Client: What is the target here, and where does the antibody sit on it? The target is a DUF2283 domain-containing protein from the Terrabacteria group, possibly one domain of a longer chain, and the binder is an antibody Fv.

Target sequence: MESTSANGDHQHEHVFQEVYLSNAVAISEETTHGTVTLELFERGLVMHMEKEEGLELARAFTALARYLED
Starting design, VH and VL: VH: EVQLVESGGGLVQPKGSLKLSCAASGFTFSNYSMNWVRQAPGKGLEWVARIMSKNFKYATYYADSVKDRFTISRDDSQSMLYLQMNNLKTEDTAMYYCVRFVKIVDGGYYAKYFDYWGQGTLVTVSA VL: DIQMTQSTSSLSASLGDRVTISCRASQDVNNYLNWYQQKPDGTVKVLIYYADNLQSGVPSRFSGSGSGTDYSLTISNLEQEDIATYFCQQLLYRPPTFGGGTKLEIK

Consultant: The modelled site is a strand-rich face: strand residues such as F16, Q17, E18, E39, V46 and H48, the loop H12 to V15, and a short helical stretch, F41 to R43. It mixes greasy patches with acidic side chains. VH covers most of it, and VL reaches the F41 to V46 edge. Numbering is sequential along each chain, not an antibody scheme. Structures and outcomes alike are computed, not measured, so read every binding effect as a prediction. The starting design is the first template, and a variant replaces it only if it is predicted to bind better.

Client: Compared with the template, does VH N55R + VH I104S + VL R94V improve binding to the target?

Consultant: No, predicted binding declines, and the template stays. In the template, VH N55 in CDR-H2 hydrogen-bonds through its side chain to the backbone of target F16 and packs against Q17. VH I104 makes slight contact with T4 and H14, and VL R94 lies against F41. The variant has no reliable modelled placement. Arginine is much bulkier than asparagine, which may disturb a close polar fit, but the three mutations can't be separated.

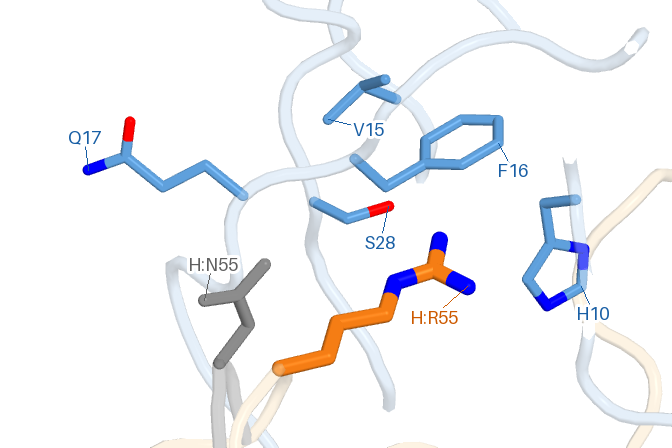
VH N55R near target F16 and Q17, with the old side chain gray, the new one orange and the target's residues blue. The close-ups each come from a single predicted structure, whose polar contacts are dashed; some don't hold up in repeat predictions, and the text doesn't count them.

Client: Does VH N31Y + VL R94F show enhanced affinity over the template?

Consultant: No, diminished, by prediction; the template is unchanged. VH N31 in CDR-H1 packs against target V15, and VL R94 in CDR-L3 against F41. Neither replacement can be placed with confidence. Both swap a polar side chain for a large aromatic one, so bulk or lost polarity may be the trouble.

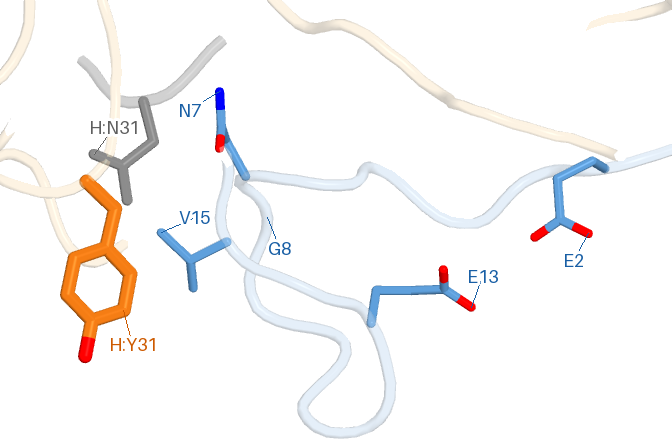
VH N31Y near target E13 and V15.

Client: Evaluate VH Y113F + VL Y32P: better binder, worse binder, or equivalent?

Consultant: Worse binder, as predicted, so the template holds. VL Y32 in CDR-L1 packs against target V46, while VH Y113 in CDR-H3 only grazes T4. Proline removes the aromatic ring facing V46, a likely loss, though the model of the variant is too uncertain to show its new contacts.

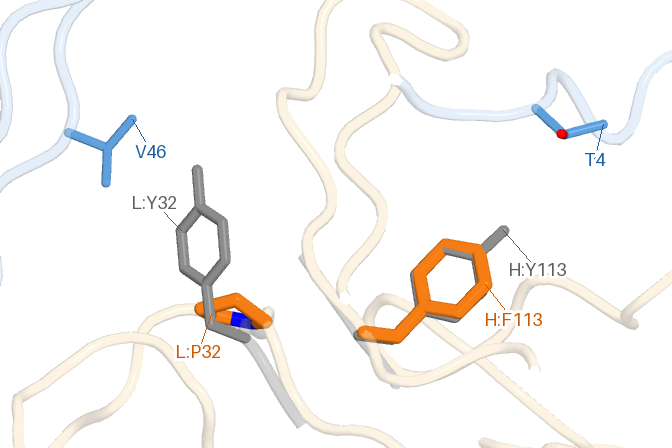
VH Y113F and VL Y32P, laid onto the earlier design's pose, with target T4 and V46.

Client: Does VL Y32W + VL Y49R improve binding over the template?

Consultant: No, binding is predicted to decline, and the template remains. VL Y32W keeps an aromatic ring near target V46 but makes it larger. VL Y49, a framework residue, has no steady contact with the target to lose. With no trustworthy pose for the variant, the contacts don't say which mutation hurts.

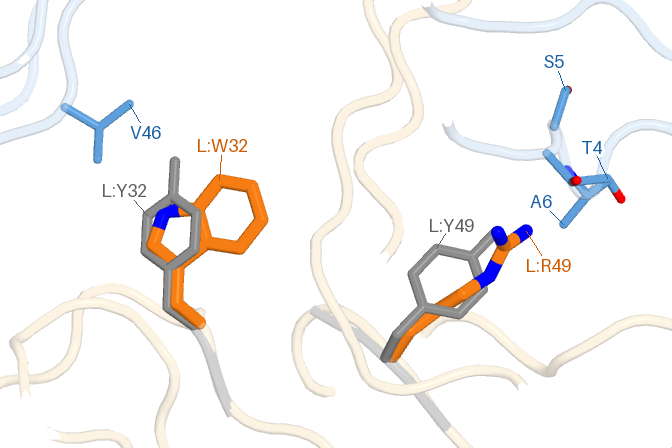
VL Y32W and VL Y49R, laid onto the earlier design's pose, with target V46 and T4 to A6.

Client: Is affinity enhanced with VH S33R + VH N55F + VL R94T?

Consultant: No, it is predicted to be diminished, and the template carries on. VH S33 has no steady target contact. Phenylalanine at VH 55 can't make the side-chain hydrogen bond that N55 gives to the F16 backbone, and threonine at VL 94 is far shorter than the arginine lying on F41. The lost hydrogen bond is a plausible cause, not an isolated one, and the variant's own pose is unclear.

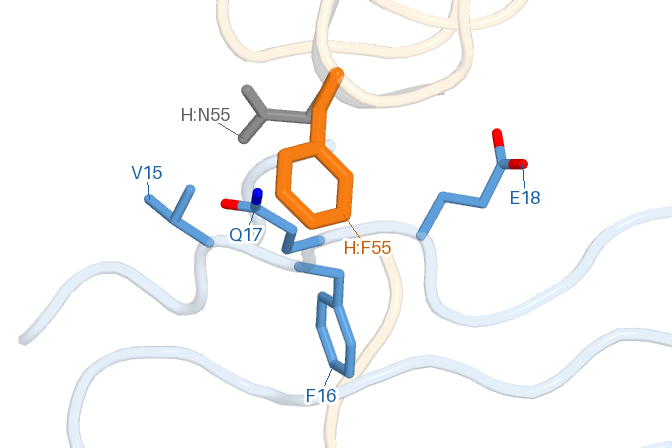
VH N55F, laid onto the earlier design's pose, with target V15 to E18.

Client: VH F56Y + VH K57Y: better binder, worse binder, or equivalent?

Consultant: Worse binder, on the model's estimate; the template stays. These are neighbours in CDR-H2. F56 packs across target F16, Q17, E18, L21 and S28, and K57 forms a salt bridge with E18. Tyrosine carries no positive charge, so K57Y gives up that salt bridge, a likely cost. F56Y may add its own, and the variant isn't confidently placed.

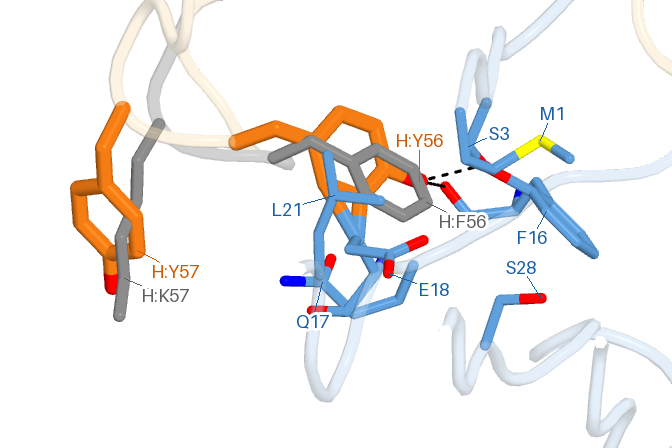
VH F56Y and VH K57Y near target F16, Q17, E18, L21 and S28.

Client: When compared with the template, has VH Y32K + VH K103E improved binding?

Consultant: Yes, predicted binding improves, and this variant becomes the template. VH Y32 in CDR-H1 has no steady target contact; K32 comes lightly against E13 and H14. VH E103 in CDR-H3 still packs against F16, as K103 does, but now sits near E39, a like charge. The gain may come from a positive K32 beside acidic E13, since E103's charge looks awkward there. The pair isn't separated.

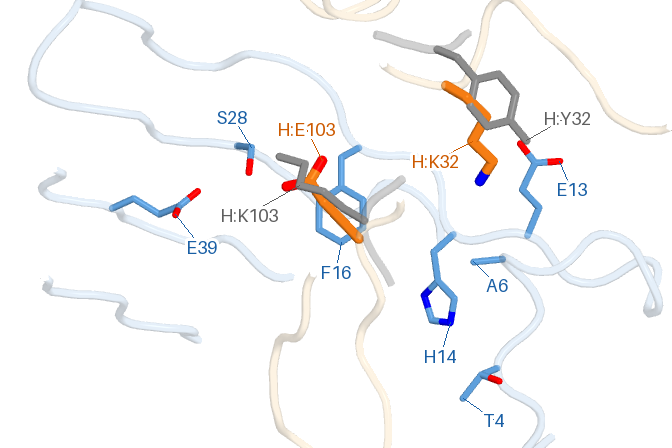
VH Y32K and VH K103E near target E13, H14, F16 and E39.

Client: Does VH V105I + VL S56K show enhanced affinity over this template?

Consultant: No, diminished, again by prediction, so the template is kept. VH I105 retains V105's backbone hydrogen bond to target H14 and its packing on F16 and E30, trading H48 for T35. VL K56, where S56 has no steady contact, packs on G8 and gains a salt bridge with D9. The contacts don't explain the decline, and they show that an added salt bridge doesn't guarantee a better prediction.

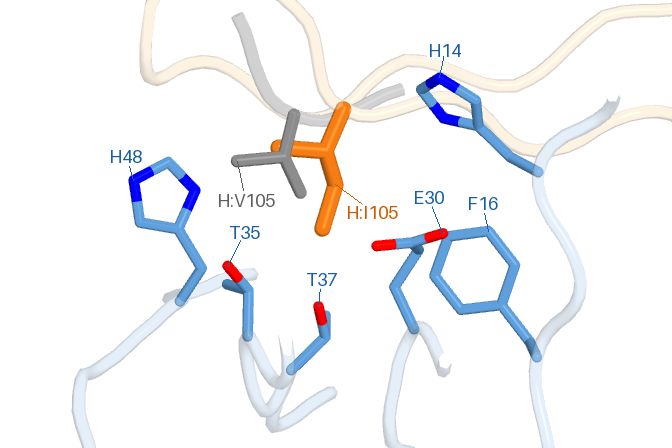
VH V105I near target H14, F16, E30, T35 and H48.

Client: Evaluate VH I104T + VL Y32I + VL R94Y against the template.

Consultant: Worse binder, according to the prediction; no change of template. VH T104 still packs on target H14 and VL Y94 still packs on F41, but VL I32 makes only slight contact with V46, where Y32 packs firmly. The pose shifts, and VH V105 loses its backbone hydrogen bond to H14. The weaker cover over V46 may contribute, though no single mutation can be blamed.

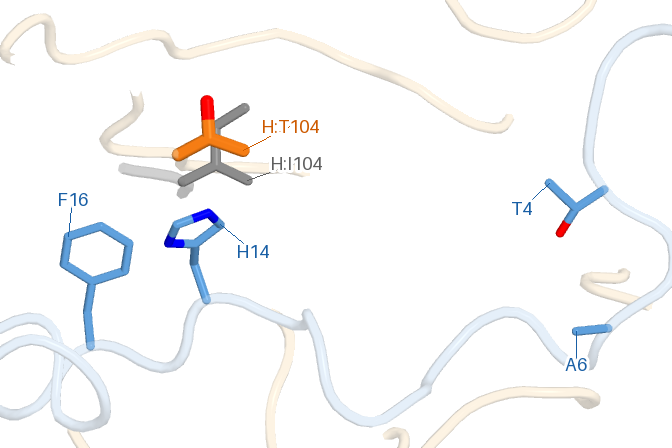
VH I104T near target H14 and F16.

Client: Does VH K32Y + VH V102L + VH E103K improve binding?

Consultant: No, binding is predicted to decline, and the template stands. This returns VH 32 and 103 to their starting residues and adds V102L, at a position without steady contact. Y32 loses the light touch on target E13 and H14, and VH N31 loses a hydrogen bond to E13. K103 still packs on F16 and no longer crowds E39 with like charge. Losing the positive charge near E13 may outweigh that relief.

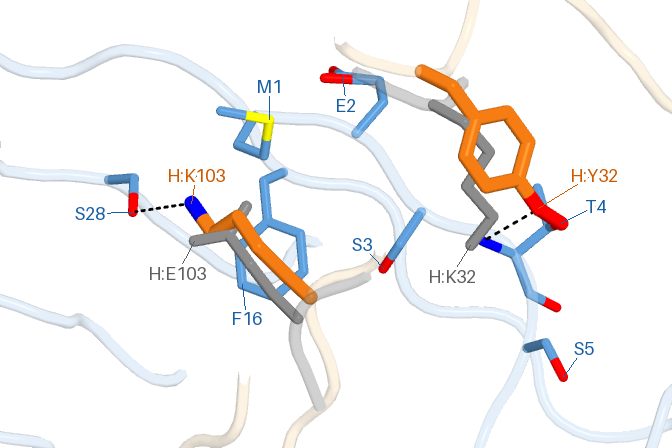
VH K32Y and VH E103K near target F16, S28 and the chain start, M1 to S5.

Client: Is affinity enhanced by VH N31D + VL L92Q + VL R94L?

Consultant: No, it is predicted to be strongly diminished; the template is retained. VH N31 hydrogen-bonds to target E13, and aspartate would put a negative charge beside that acidic residue, so repulsion is a reasonable suspect. VL L92 packs on G44 and VL R94 on F41, and both change too. The variant has no dependable pose to settle the matter.

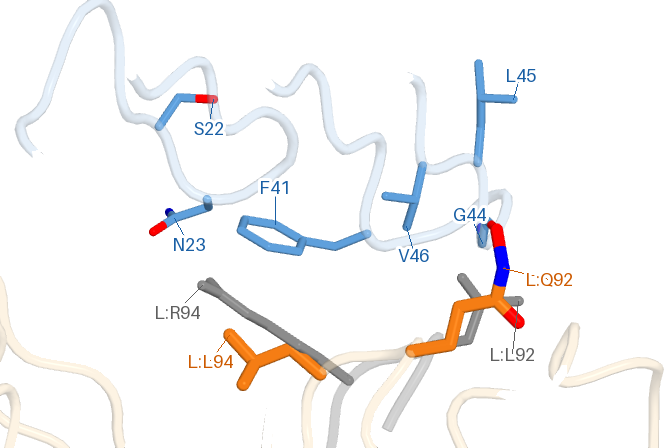
VL L92Q and VL R94L near target N23, F41, G44 and V46.

Client: VH Y113L + VL L92Q: better binder, worse binder, or equivalent?

Consultant: Worse binder, in the computed ranking, and the template is unchanged. VL L92 packs on target G44, and glutamine replaces that greasy side chain with a polar one, which may suit the spot less well. VH Y113 barely meets T4, so Y113L seems to have less to lose, but its share is unknown, as is the variant's exact placement.

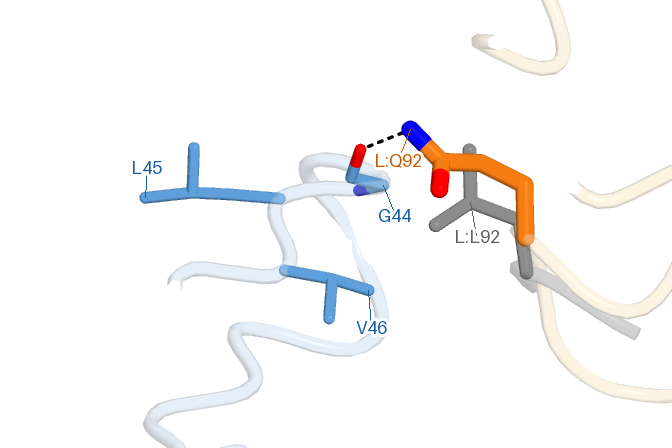
VL L92Q near target G44, L45 and V46.

Client: Does VH K112H + VL Q55A improve binding over the template?

Consultant: No, predicted binding declines by a large margin, and the template stays. VH K112 in CDR-H3 makes a salt bridge with target E39. Histidine is shorter and mostly uncharged at neutral pH, so a weakened salt bridge is the likely reason. VL Q55 has no steady target contact, though its mutation isn't tested alone and the variant's pose is uncertain.

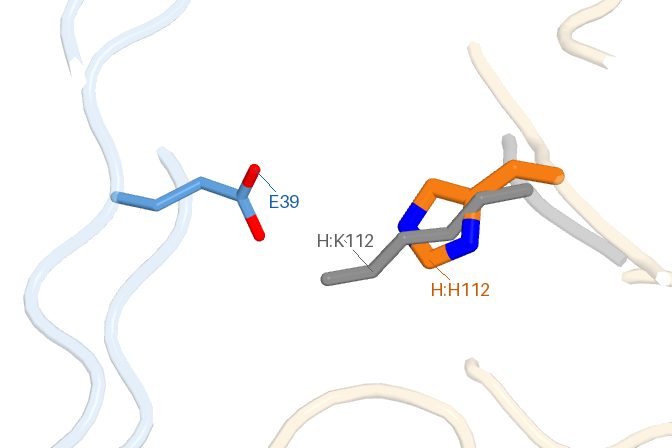
VH K112H, laid onto the earlier design's pose, with target E39.

Client: Does VH E103S + VL Y93R show enhanced affinity?

Consultant: No, much diminished, by prediction, so the template goes on. VL Y93 in CDR-L3 packs on target R43 and G44; arginine there brings positive charge towards positive R43, which probably repels. VH E103S also trims a side chain that packs on F16. The two effects aren't separated, and the model doesn't place the variant securely.

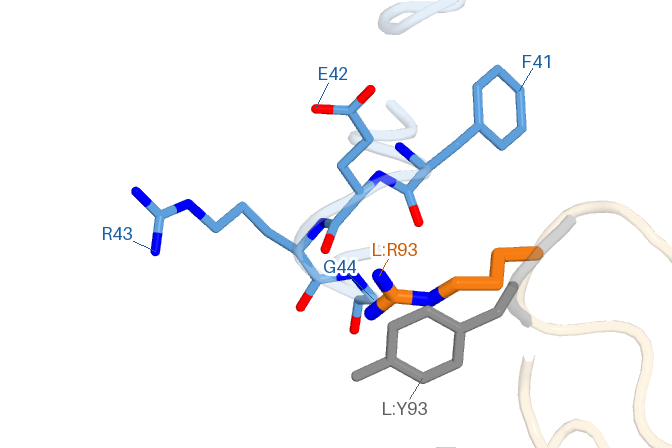
VL Y93R, laid onto the earlier design's pose, with target F41 to G44.

Client: Evaluate VH R100K + VH Y109Q + VL Y93W: better binder, worse binder, or equivalent?

Consultant: Better binder, as predicted, and it becomes the template. VL W93 keeps Y93's packing on target R43 and G44, and its larger aromatic surface may help. VH 100 and 109, both in CDR-H3, have no steady contact before or after. The pose shifts: VH K32 gains a side-chain hydrogen bond to the H14 backbone, E103 moves clear of E39, and V105 leaves E30. Credit belongs to the set.

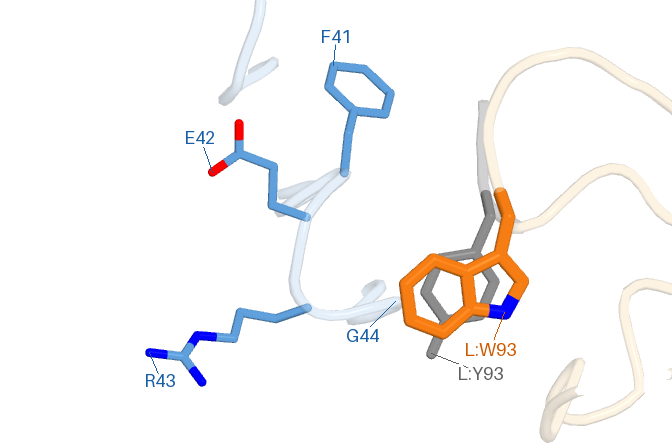
VL Y93W near target F41, E42, R43 and G44.

Client: Has VH G108D + VH Y110V improved binding compared with that template?

Consultant: Yes, predicted binding improves by a large margin, and the variant is the new template. In CDR-H3, G108 only brushes target H48, while D108 pairs with it backbone to backbone. V110 keeps Y110's packing on F16, V46 and H48 but drops T37. The pose shifts again: K100 forms a salt bridge with E13, V102 packs on E13, and E103 pairs with H14 through backbone, while K32 loses its hydrogen bond there. The better-engaged CDR-H3 probably drives the gain, but the two mutations aren't separated.

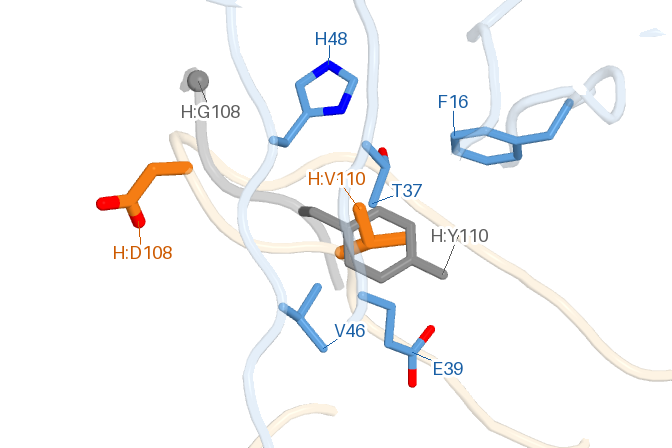
VH G108D and VH Y110V near target F16, T37, V46 and H48.

Client: Does VH F27H + VH I104L + VH D108L show enhanced affinity over the template?

Consultant: No, greatly diminished, by prediction, and the template keeps its place. VH F27 has no steady target contact, I104 packs on target H12 and E13, and D108 holds its backbone pairing with H48. Leucine at 108 swaps a charged side chain for a greasy one, which may unsettle the loop. Without a confident pose, that remains a guess among three mutations.

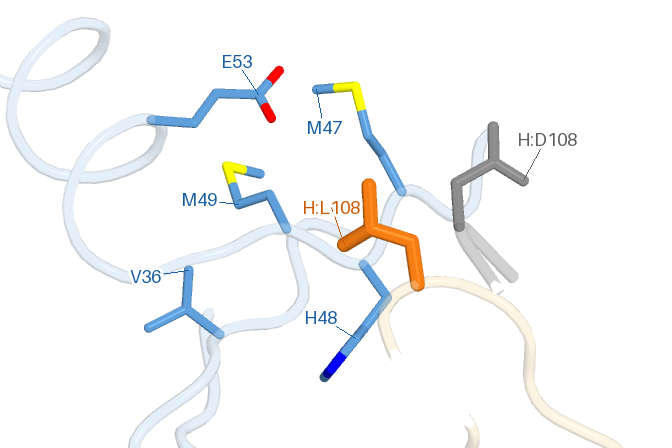
VH D108L, laid onto the earlier design's pose, with target V36 and M47 to M49.

Client: Which design is the overall best, and what is its sequence?

Consultant: It is the G108D + Y110V variant, which also carries VH Y32K, K103E, R100K and Y109Q, and VL Y93W. It is predicted to bind far better than the starting design, with a confident modelled interface.

Final design, VH and VL: VH: EVQLVESGGGLVQPKGSLKLSCAASGFTFSNKSMNWVRQAPGKGLEWVARIMSKNFKYATYYADSVKDRFTISRDDSQSMLYLQMNNLKTEDTAMYYCVKFVEIVDGDQVAKYFDYWGQGTLVTVSA VL: DIQMTQSTSSLSASLGDRVTISCRASQDVNNYLNWYQQKPDGTVKVLIYYADNLQSGVPSRFSGSGSGTDYSLTISNLEQEDIATYFCQQLLWRPPTFGGGTKLEIK

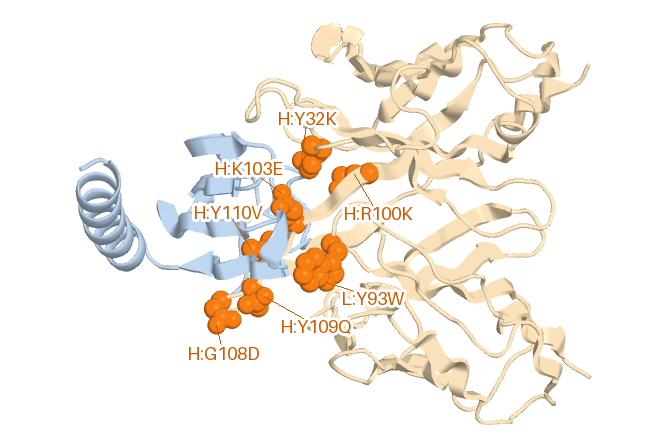
The whole final complex, target pale blue and binder pale orange, with the side chains that differ from the start as orange spheres.

Client: What does this target want from a binder?

Consultant: The predictions favor positive charge facing the target's acids: VH K57 at E18, K112 at E39, and K100 and K32 near E13. They favor keeping N55 in CDR-H2, whose side chain bonds to the F16 backbone, with F56 packed alongside. In CDR-H3, compact greasy residues suit the F16, V46 and H48 patch, as V105 and V110 do, while backbone pairing at E103 and D108 secures H14 and H48.

On VL, they favor an aromatic at 93 over R43 and G44, Y32 on V46, L92 on G44, and R94, which packs on F41 and bonds to the N23 backbone. All five replacements tried at R94 belong to variants that do worse, even where tyrosine keeps the F41 packing.

What to avoid is bulky or greasy residues at VH 55, negative charge at VH 31 near E13, positive charge at VL 93 near R43, and loss of the lysines at VH 57 and 112. Most of these mutations are tested in company, so each is a lead to test alone, not a settled rule.